Side-chain changes in a minibinder against a phage head closure protein

Target, a phage head closure protein from Clostridium botulinum: MQNKKQVMQQLARTKNKRIEIIITTENATDEDGFATGEDETVVKTVYANVRSLRGKEFYQASQGQAQDDKIFYINYFEGLTSKDQIKYKGELYNIVAPPTNIDEANKEYEIRARLVKSSG

Starting binder, 77 residues: SKLLANAFIFAEEIVEEEEAAGEGMYGSLARKLKSKEARLKNYLSRLQRLVGRSRGLEKAQIKDMIRIIQAILAAID

Folding the sequences together gives this model.
Amino acid sequence: MQNKKQVMQQLARTKNKRIEIIITTENATDEDGFATGEDETVVKTVYANVRSLRGKEFYQASQGQAQDDKIFYINYFEGLTSKDQIKYKGELYNIVAPPTNIDEANKEYEIRARLVKSSG
Amino acid sequence: SKLLANAFIFAEEIVEEEEAAGEGMYGSLARKLKSKEARLKNYLSRLQRLVGRSRGLEKAQIKDMIRIIQAILAAID
């Protein structure tokens, strides 16, 4: 039991959730401003640690009805922006602040994201 | 790669069954993990070979999966 509890706590800190990053390239236009094709969407599968807000984060977010935001930690790759989206457990999330390149080390992103509500 | 994705799906199923169990039936869990030990070791060996020829994001993700599998295997002991 004690050994199992330690292992499960260790696993909870790992990037053990599969997510999809939806990267859409906008503004694909020629010199005259006409679209050179359709918007391009790339789906990149990455593995993430996912957590909810808690403590002061939760309280501060609740003042703007954002208490259900999630924090995703993923391995770094070039080109991630706040215009990209995340698909997790079949649900779509918008990135609501510029992704943080932790310590500017090009190793890990911290991403705050908000569930897209289908009913509006 | 397919190897990484399949290894992750398998490991994720194990972790989710653990989380869903909640109450923790010791014998049942240990038996479930033990029955999956050979597949986990196979994935681990294959991922350890793949990581040496991988780069960038893929390499980082393979390293993360190796760490996850090693943690699960440690729970079996």
């Amino acid at each position: 039991m004690q050994n199992k509890k330690q292992v499960m706590q260790q696993l909870a800190r790992t990037k053990n959730k599969r997510i999809e990053i939806i990267i859409t390239t906008e503004n694909a236009t020629d010199e005259d401003g006409f679209a050179t094709g359709e918007d391009e969407t790339v789906v990149k599968t990455v593995y993430a640690n996912v957590r909810s807000l808690r403590g002061k984060e939760f309280y501060q977010a609740s003042q703007g009805q954002a208490q259900d935001d999630k924090i995703f930690y993923i391995n770094y790759f070039e080109g991630l922006t706040s215009k990209d989206q995340i698909k997790y457990k079949g649900e779509l999330y918008n990135i609501v602040a510029p992704p943080t390149n932790i310590d500017e080390a090009n190793k890990e992103y911290e991403i705050r994201a908000r569930l897209v509500k289908s009913s509006g | 790669s397919k190897l990484l994705a399949n290894a992750f799906i398998f490991a994720e199923e194990i972790v989710e069954e653990e989380e869903a169990a909640g109450e923790g039936m010791y014998g049942s869990l240990a038996r479930k993990l033990k029955s999956k030990e050979a597949r986990l070791k196979n994935y681990l060996s294959r991922l350890q070979r793949l990581v040496g020829r991988s780069r960038g994001l893929e390499k980082a993700q393979i390293k993360d999966m190796i760490r996850i599998i090693q943690a699960i295997l440690a729970a079996i002991d």

The target site combines a helix bearing hydrophobic Val7, Met8 and Leu11 with strands and loops that present Asn16, Lys17, Arg18, Tyr47, Asn75 and Phe77. The starting binder meets it with helices 1 and 3. All structures and outcomes here are computed, not measured, and real binding may differ. Each mutant is compared with its parent, the best design so far.

1. G24Y, L57E, I72V and D77S together are predicted to destabilize the complex. In the parent, Leu57 lies against target Lys44, Asn75 and Phe77, and Ile72 against target Leu11. Adding charge to one patch and trimming the other may weaken both, but the mutant cannot be placed reliably, so its contacts are unknown.

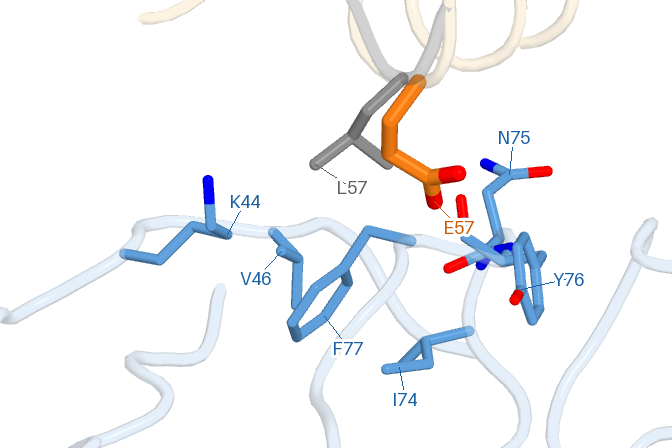
L57E on the parent's pose near target Lys44, Asn75 and Phe77, with the old side chain gray, the new one orange and target residues blue. Here and below, any dashes link polar atoms that lie close in one sampled model; the discussion ignores those that don't recur across predictions.

2. F8D, E19W, Q61M and I68F give a poorer predicted binder, with no dependable pose. The parent's Phe8 spans target Asn16, Lys17, Arg18 and Tyr47, a surface that aspartate is probably too small to cover. Tryptophan also cannot keep Glu19's salt bridge to target Lys17.

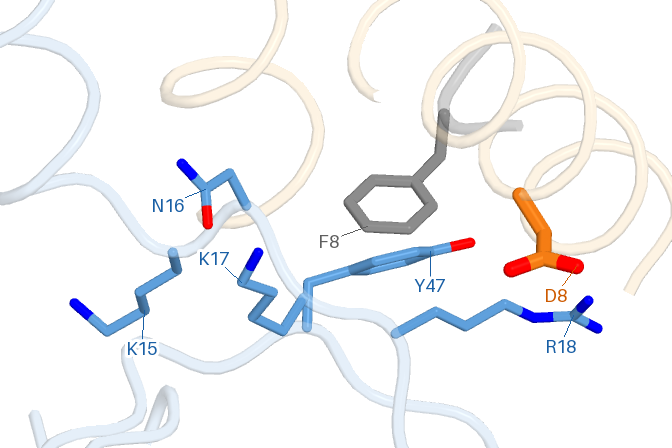
F8D on the parent's pose, beside target Asn16, Lys17, Arg18 and Tyr47.

3. F8Y with D64N is predicted to destabilize the complex. Both are conservative: one adds a hydroxyl to the binder's Phe8, and the other neutralizes Asp64, which hydrogen-bonds to target Asn75. Either position may be exacting, but the mutant's placement is too uncertain to say.

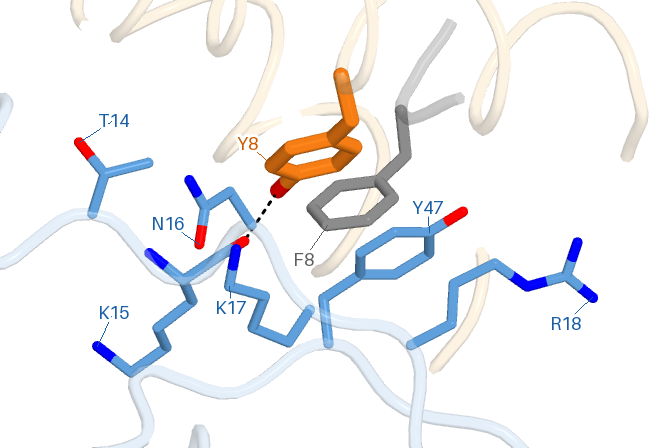
F8Y among target Asn16, Lys17, Arg18 and Tyr47.

4. Combining Y26M, A60Y and I68S yields a poorer predicted binder. With no trustworthy pose, the clues come from the parent. Serine would give up much of Ile68's packing against target Leu11, Thr14 and Asn16, while tyrosine may crowd the spot where Ala60 meets target Asn75.

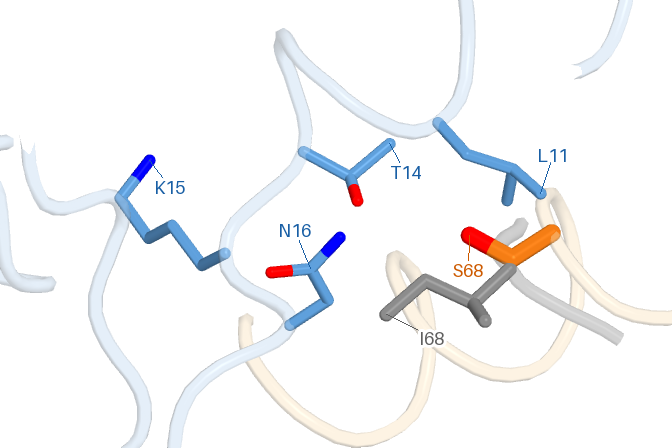
I68S on the parent's pose, near target Leu11, Thr14 and Asn16.

5. L4E, V15I, Y26K and I68M are predicted to destabilize the complex, leaving its arrangement unclear. Glutamate puts charge where binder Leu4 rests on target Tyr47, and flexible methionine may fill Ile68's place less well than a branched side chain does.

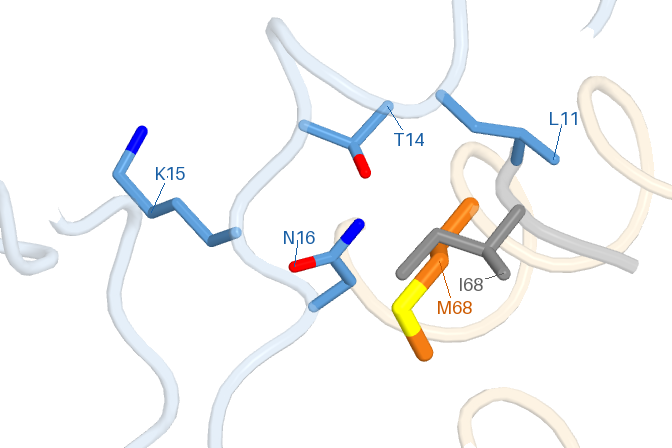
I68M overlaid on the parent, with target Leu11, Thr14 and Asn16.

6. The mutant carrying I9Y, E19Q, G24N and L57A is a poorer predicted binder. Its pose is unresolved, but glutamine lacks the charge that pairs with target Lys17, and alanine probably cannot match leucine's reach toward target Phe77.

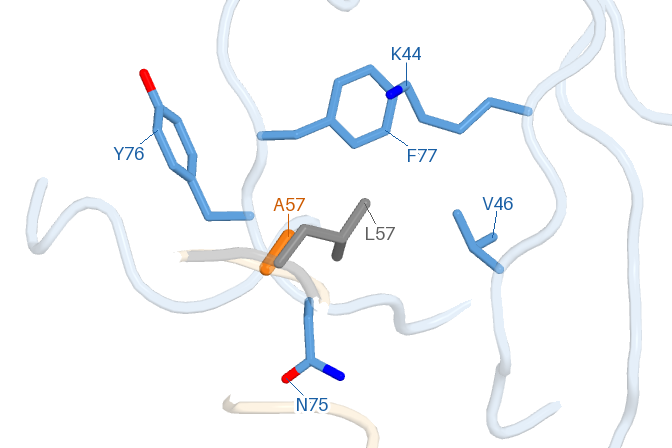
L57A overlaid on the parent, with target Lys44, Asn75 and Phe77.

7. Q61T, I68D and A71V are predicted to destabilize the complex, and no clear pose emerges. The parent's Gln61 lies along target Val46 and Tyr47 and hydrogen-bonds to the latter's backbone. Threonine may be too short for this, while aspartate would bring charge against hydrophobic target Leu11.

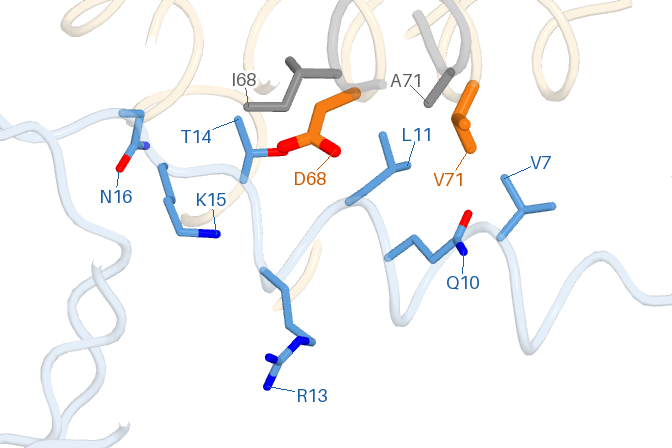
I68D and A71V near target Val7, Leu11, Thr14 and Asn16.

8. D64L plus I68M makes a poorer predicted binder of uncertain orientation. Leucine cannot reproduce Asp64's hydrogen bond to target Asn75. I68M also appears in mutant 5, but never alone, so its share of the loss is unknown.

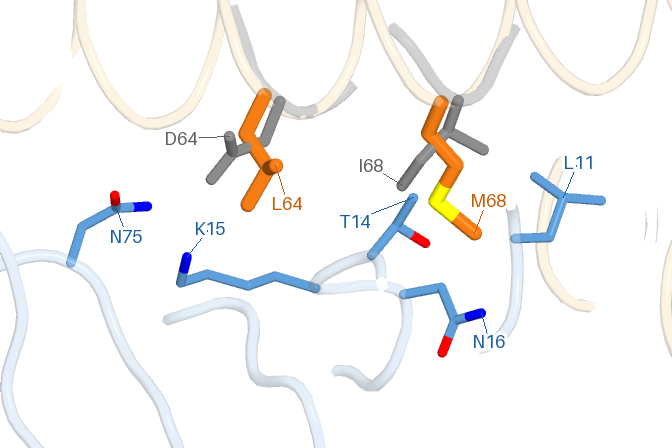
I68M and D64L on the parent's pose, near target Leu11, Lys15 and Asn75.

9. A5F and L57H are predicted to destabilize the complex. Binder Ala5 only grazes target Tyr47, and a ring may not fit there; histidine makes position 57 more polar beside target Phe77. No reliable pose is available to test either idea.

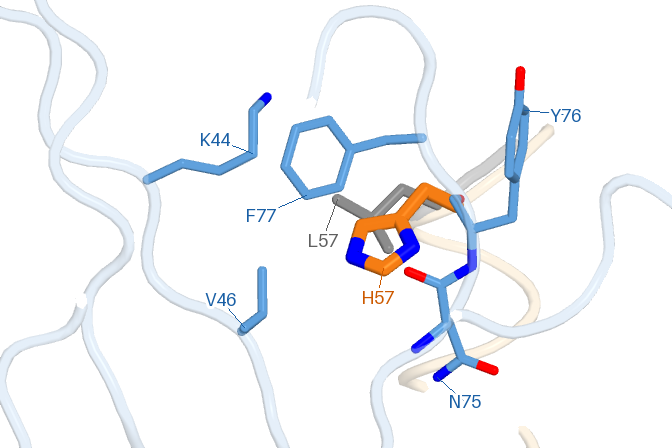
L57H on the parent's pose, beside target Lys44, Asn75 and Phe77.

10. With L4V and E19F, the design is a poorer predicted binder and has no settled placement. Valine shortens the side chain facing target Tyr47, and phenylalanine cannot form a salt bridge with target Lys17; either could matter. The starting design remains the parent.

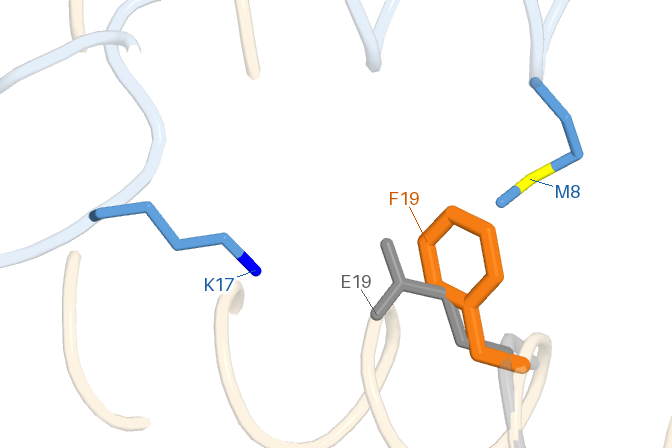
E19F overlaid on the parent, with target Met8 and Lys17.

11. I9A, A71L and A75F are predicted to stabilize the complex greatly. Where Ala71 met only target Leu11, Leu71 also reaches Val7 and Gln10. Phe75 trades alanine's contact with target Val7 for packing against Lys4 and Met8, plus a backbone hydrogen bond to Lys4. Fuller hydrophobic coverage of the target helix plausibly explains the gain, though I9A, which removes a faint contact with target Arg18, may contribute. Binder Phe8 meanwhile loses its packing against target residues 16 to 18. This mutant becomes the parent.

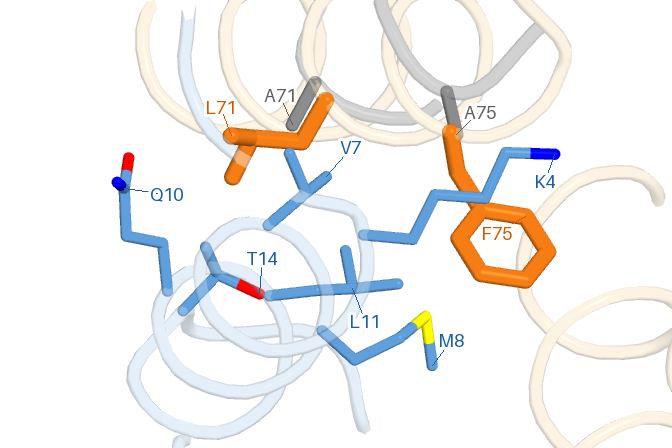
A71L and A75F against target Lys4, Val7, Met8, Gln10 and Leu11.

12. V15T and E19D produce a better predicted binder. Thr15 gives up valine's glancing contacts, while Asp19 keeps the salt bridge to target Lys17. Elsewhere, binder Phe8 regains target residues 16 to 18, and binder Ile72 leaves target Leu11. Helix 1 may be seated better, though the mutated residues' own contacts do not explain the gain. Both mutations carry forward.

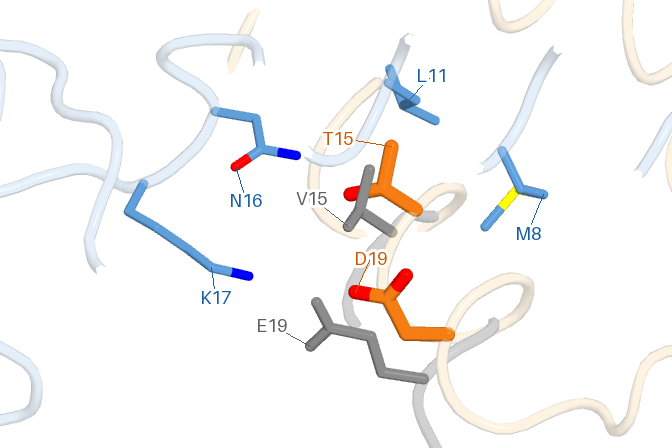
E19D and V15T near target Met8, Leu11, Asn16 and Lys17.

13. E18M, D19E, M65T and D77N are predicted to stabilize the complex. Glu18 lay against target Met8; methionine covers both Met8 and Leu11, probably suiting this nonpolar surface better. Glu19 retains the salt bridge, Thr65 now brushes target Tyr47, and Asn77 loses a backbone hydrogen bond to target Lys4. Binder Glu12 gains packing against target Arg18 and a hydrogen bond to its backbone, and binder Thr15 settles against target Asn16. Credit cannot be divided, and all four mutations enter the parent.

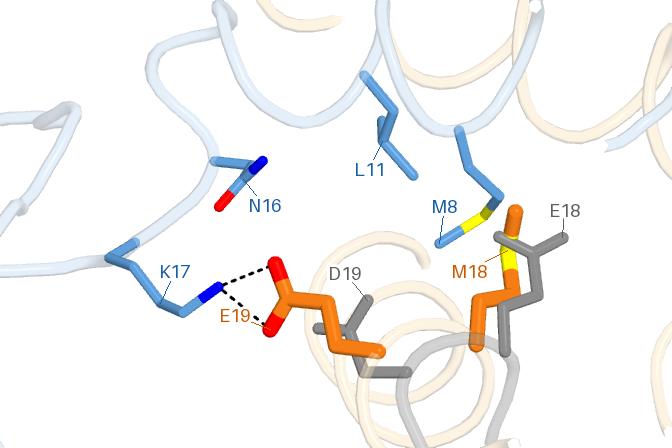
E18M and D19E beside target Met8, Leu11 and Lys17.

14. E12D, T15I and R67T leave predicted binding about the same. The shorter Asp12 loses Glu12's interactions with target Arg18, and binder Glu16 loses its salt bridge to target Lys89. Ile15 meets target Leu11 and Asn16 as threonine did, and binder position 67 stays marginal. The lost contacts may be worth little, or isoleucine may compensate. The parent is kept.

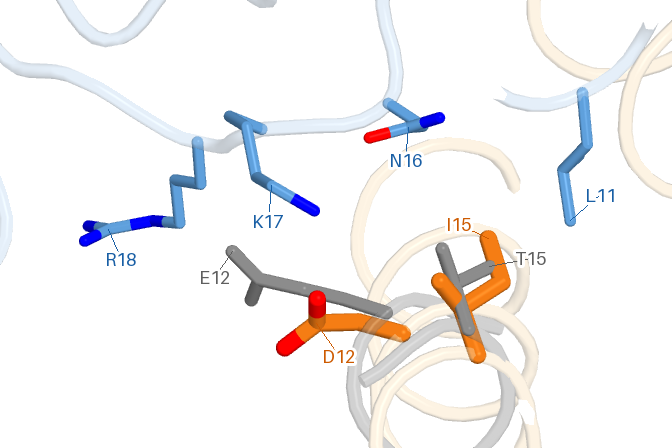
T15I and E12D near target Leu11, Asn16 and Arg18.

15. F8R, E23D, A60L and I68V result in a poorer predicted binder. Arg8 keeps target Tyr47 and hydrogen-bonds to the backbone of Lys15, but no longer covers residues 16 to 18. Val68 holds target Thr14 while losing Leu11 and Asn16. Leu60 still meets target Asn75, and Asp23 only skims target Lys5. Binder Leu4 and Glu12 lose contacts too, so thinner packing is the likely cause. These mutations are dropped.

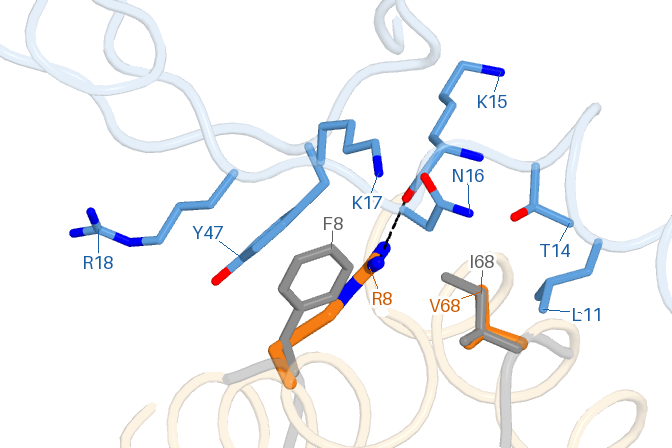
F8R and I68V among target Leu11, Thr14, Lys15, Asn16 and Tyr47.

16. A9N, T15I, E23D and R67Q make no appreciable difference to predicted stability. Ile15 keeps target Asn16 but not Leu11, Asp23 replaces packing against target Lys5 with a salt bridge, and binder positions 9 and 67 remain peripheral. Binder Glu12 loses its packing against target Arg18, and Glu16 its bridge to target Lys89. Gains and losses may cancel, and the parent stands.

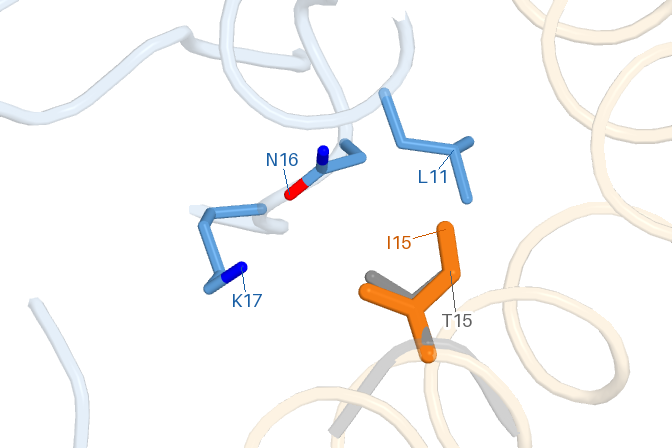
T15I beside target Leu11, Asn16 and Lys17.

The best design overall is mutant 13, a far better predicted binder than the start, with a confidently modelled interface. It carries I9A, V15T, E18M, M65T, A71L, A75F and D77N.

Final sequence: SKLLANAFAFAEEITEEMEAAGEGMYGSLARKLKSKEARLKNYLSRLQRLVGRSRGLEKAQIKDTIRIIQLILAFIN

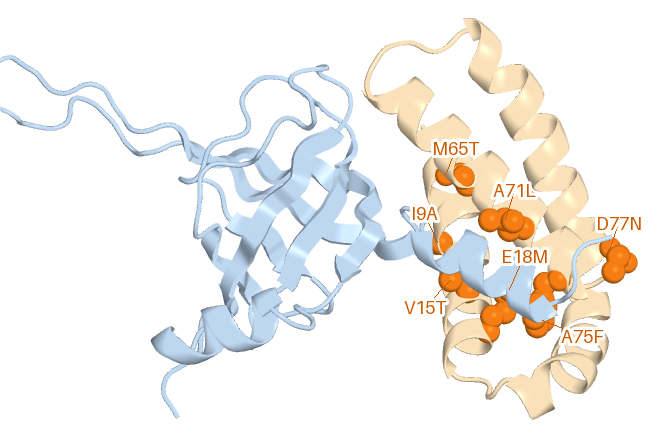
The whole final complex, with the target pale blue, the binder pale orange and side chains that differ from the start as orange spheres.

The predictions favor generous hydrophobic coverage of the target helix, supplied by binder Met18, Leu71 and Phe75, with Ile68 spanning target Leu11, Thr14 and Asn16. Across the strands and loops, they favor the binder's aromatic Phe8 and aliphatic Leu4 and Leu57, alongside specific polar partners: Gln61 for the backbone of target Tyr47, Asp64 for target Asn75, and either acidic residue at position 19 for target Lys17. Binder positions 12, 15, 23 and 67 appear more tolerant.

The predictions argue against shrinking binder positions 8, 57 and 68 or making them polar, and against removing the charge at 19 or 64. Because every mutation comes in a group, these preferences are inferences from combinations.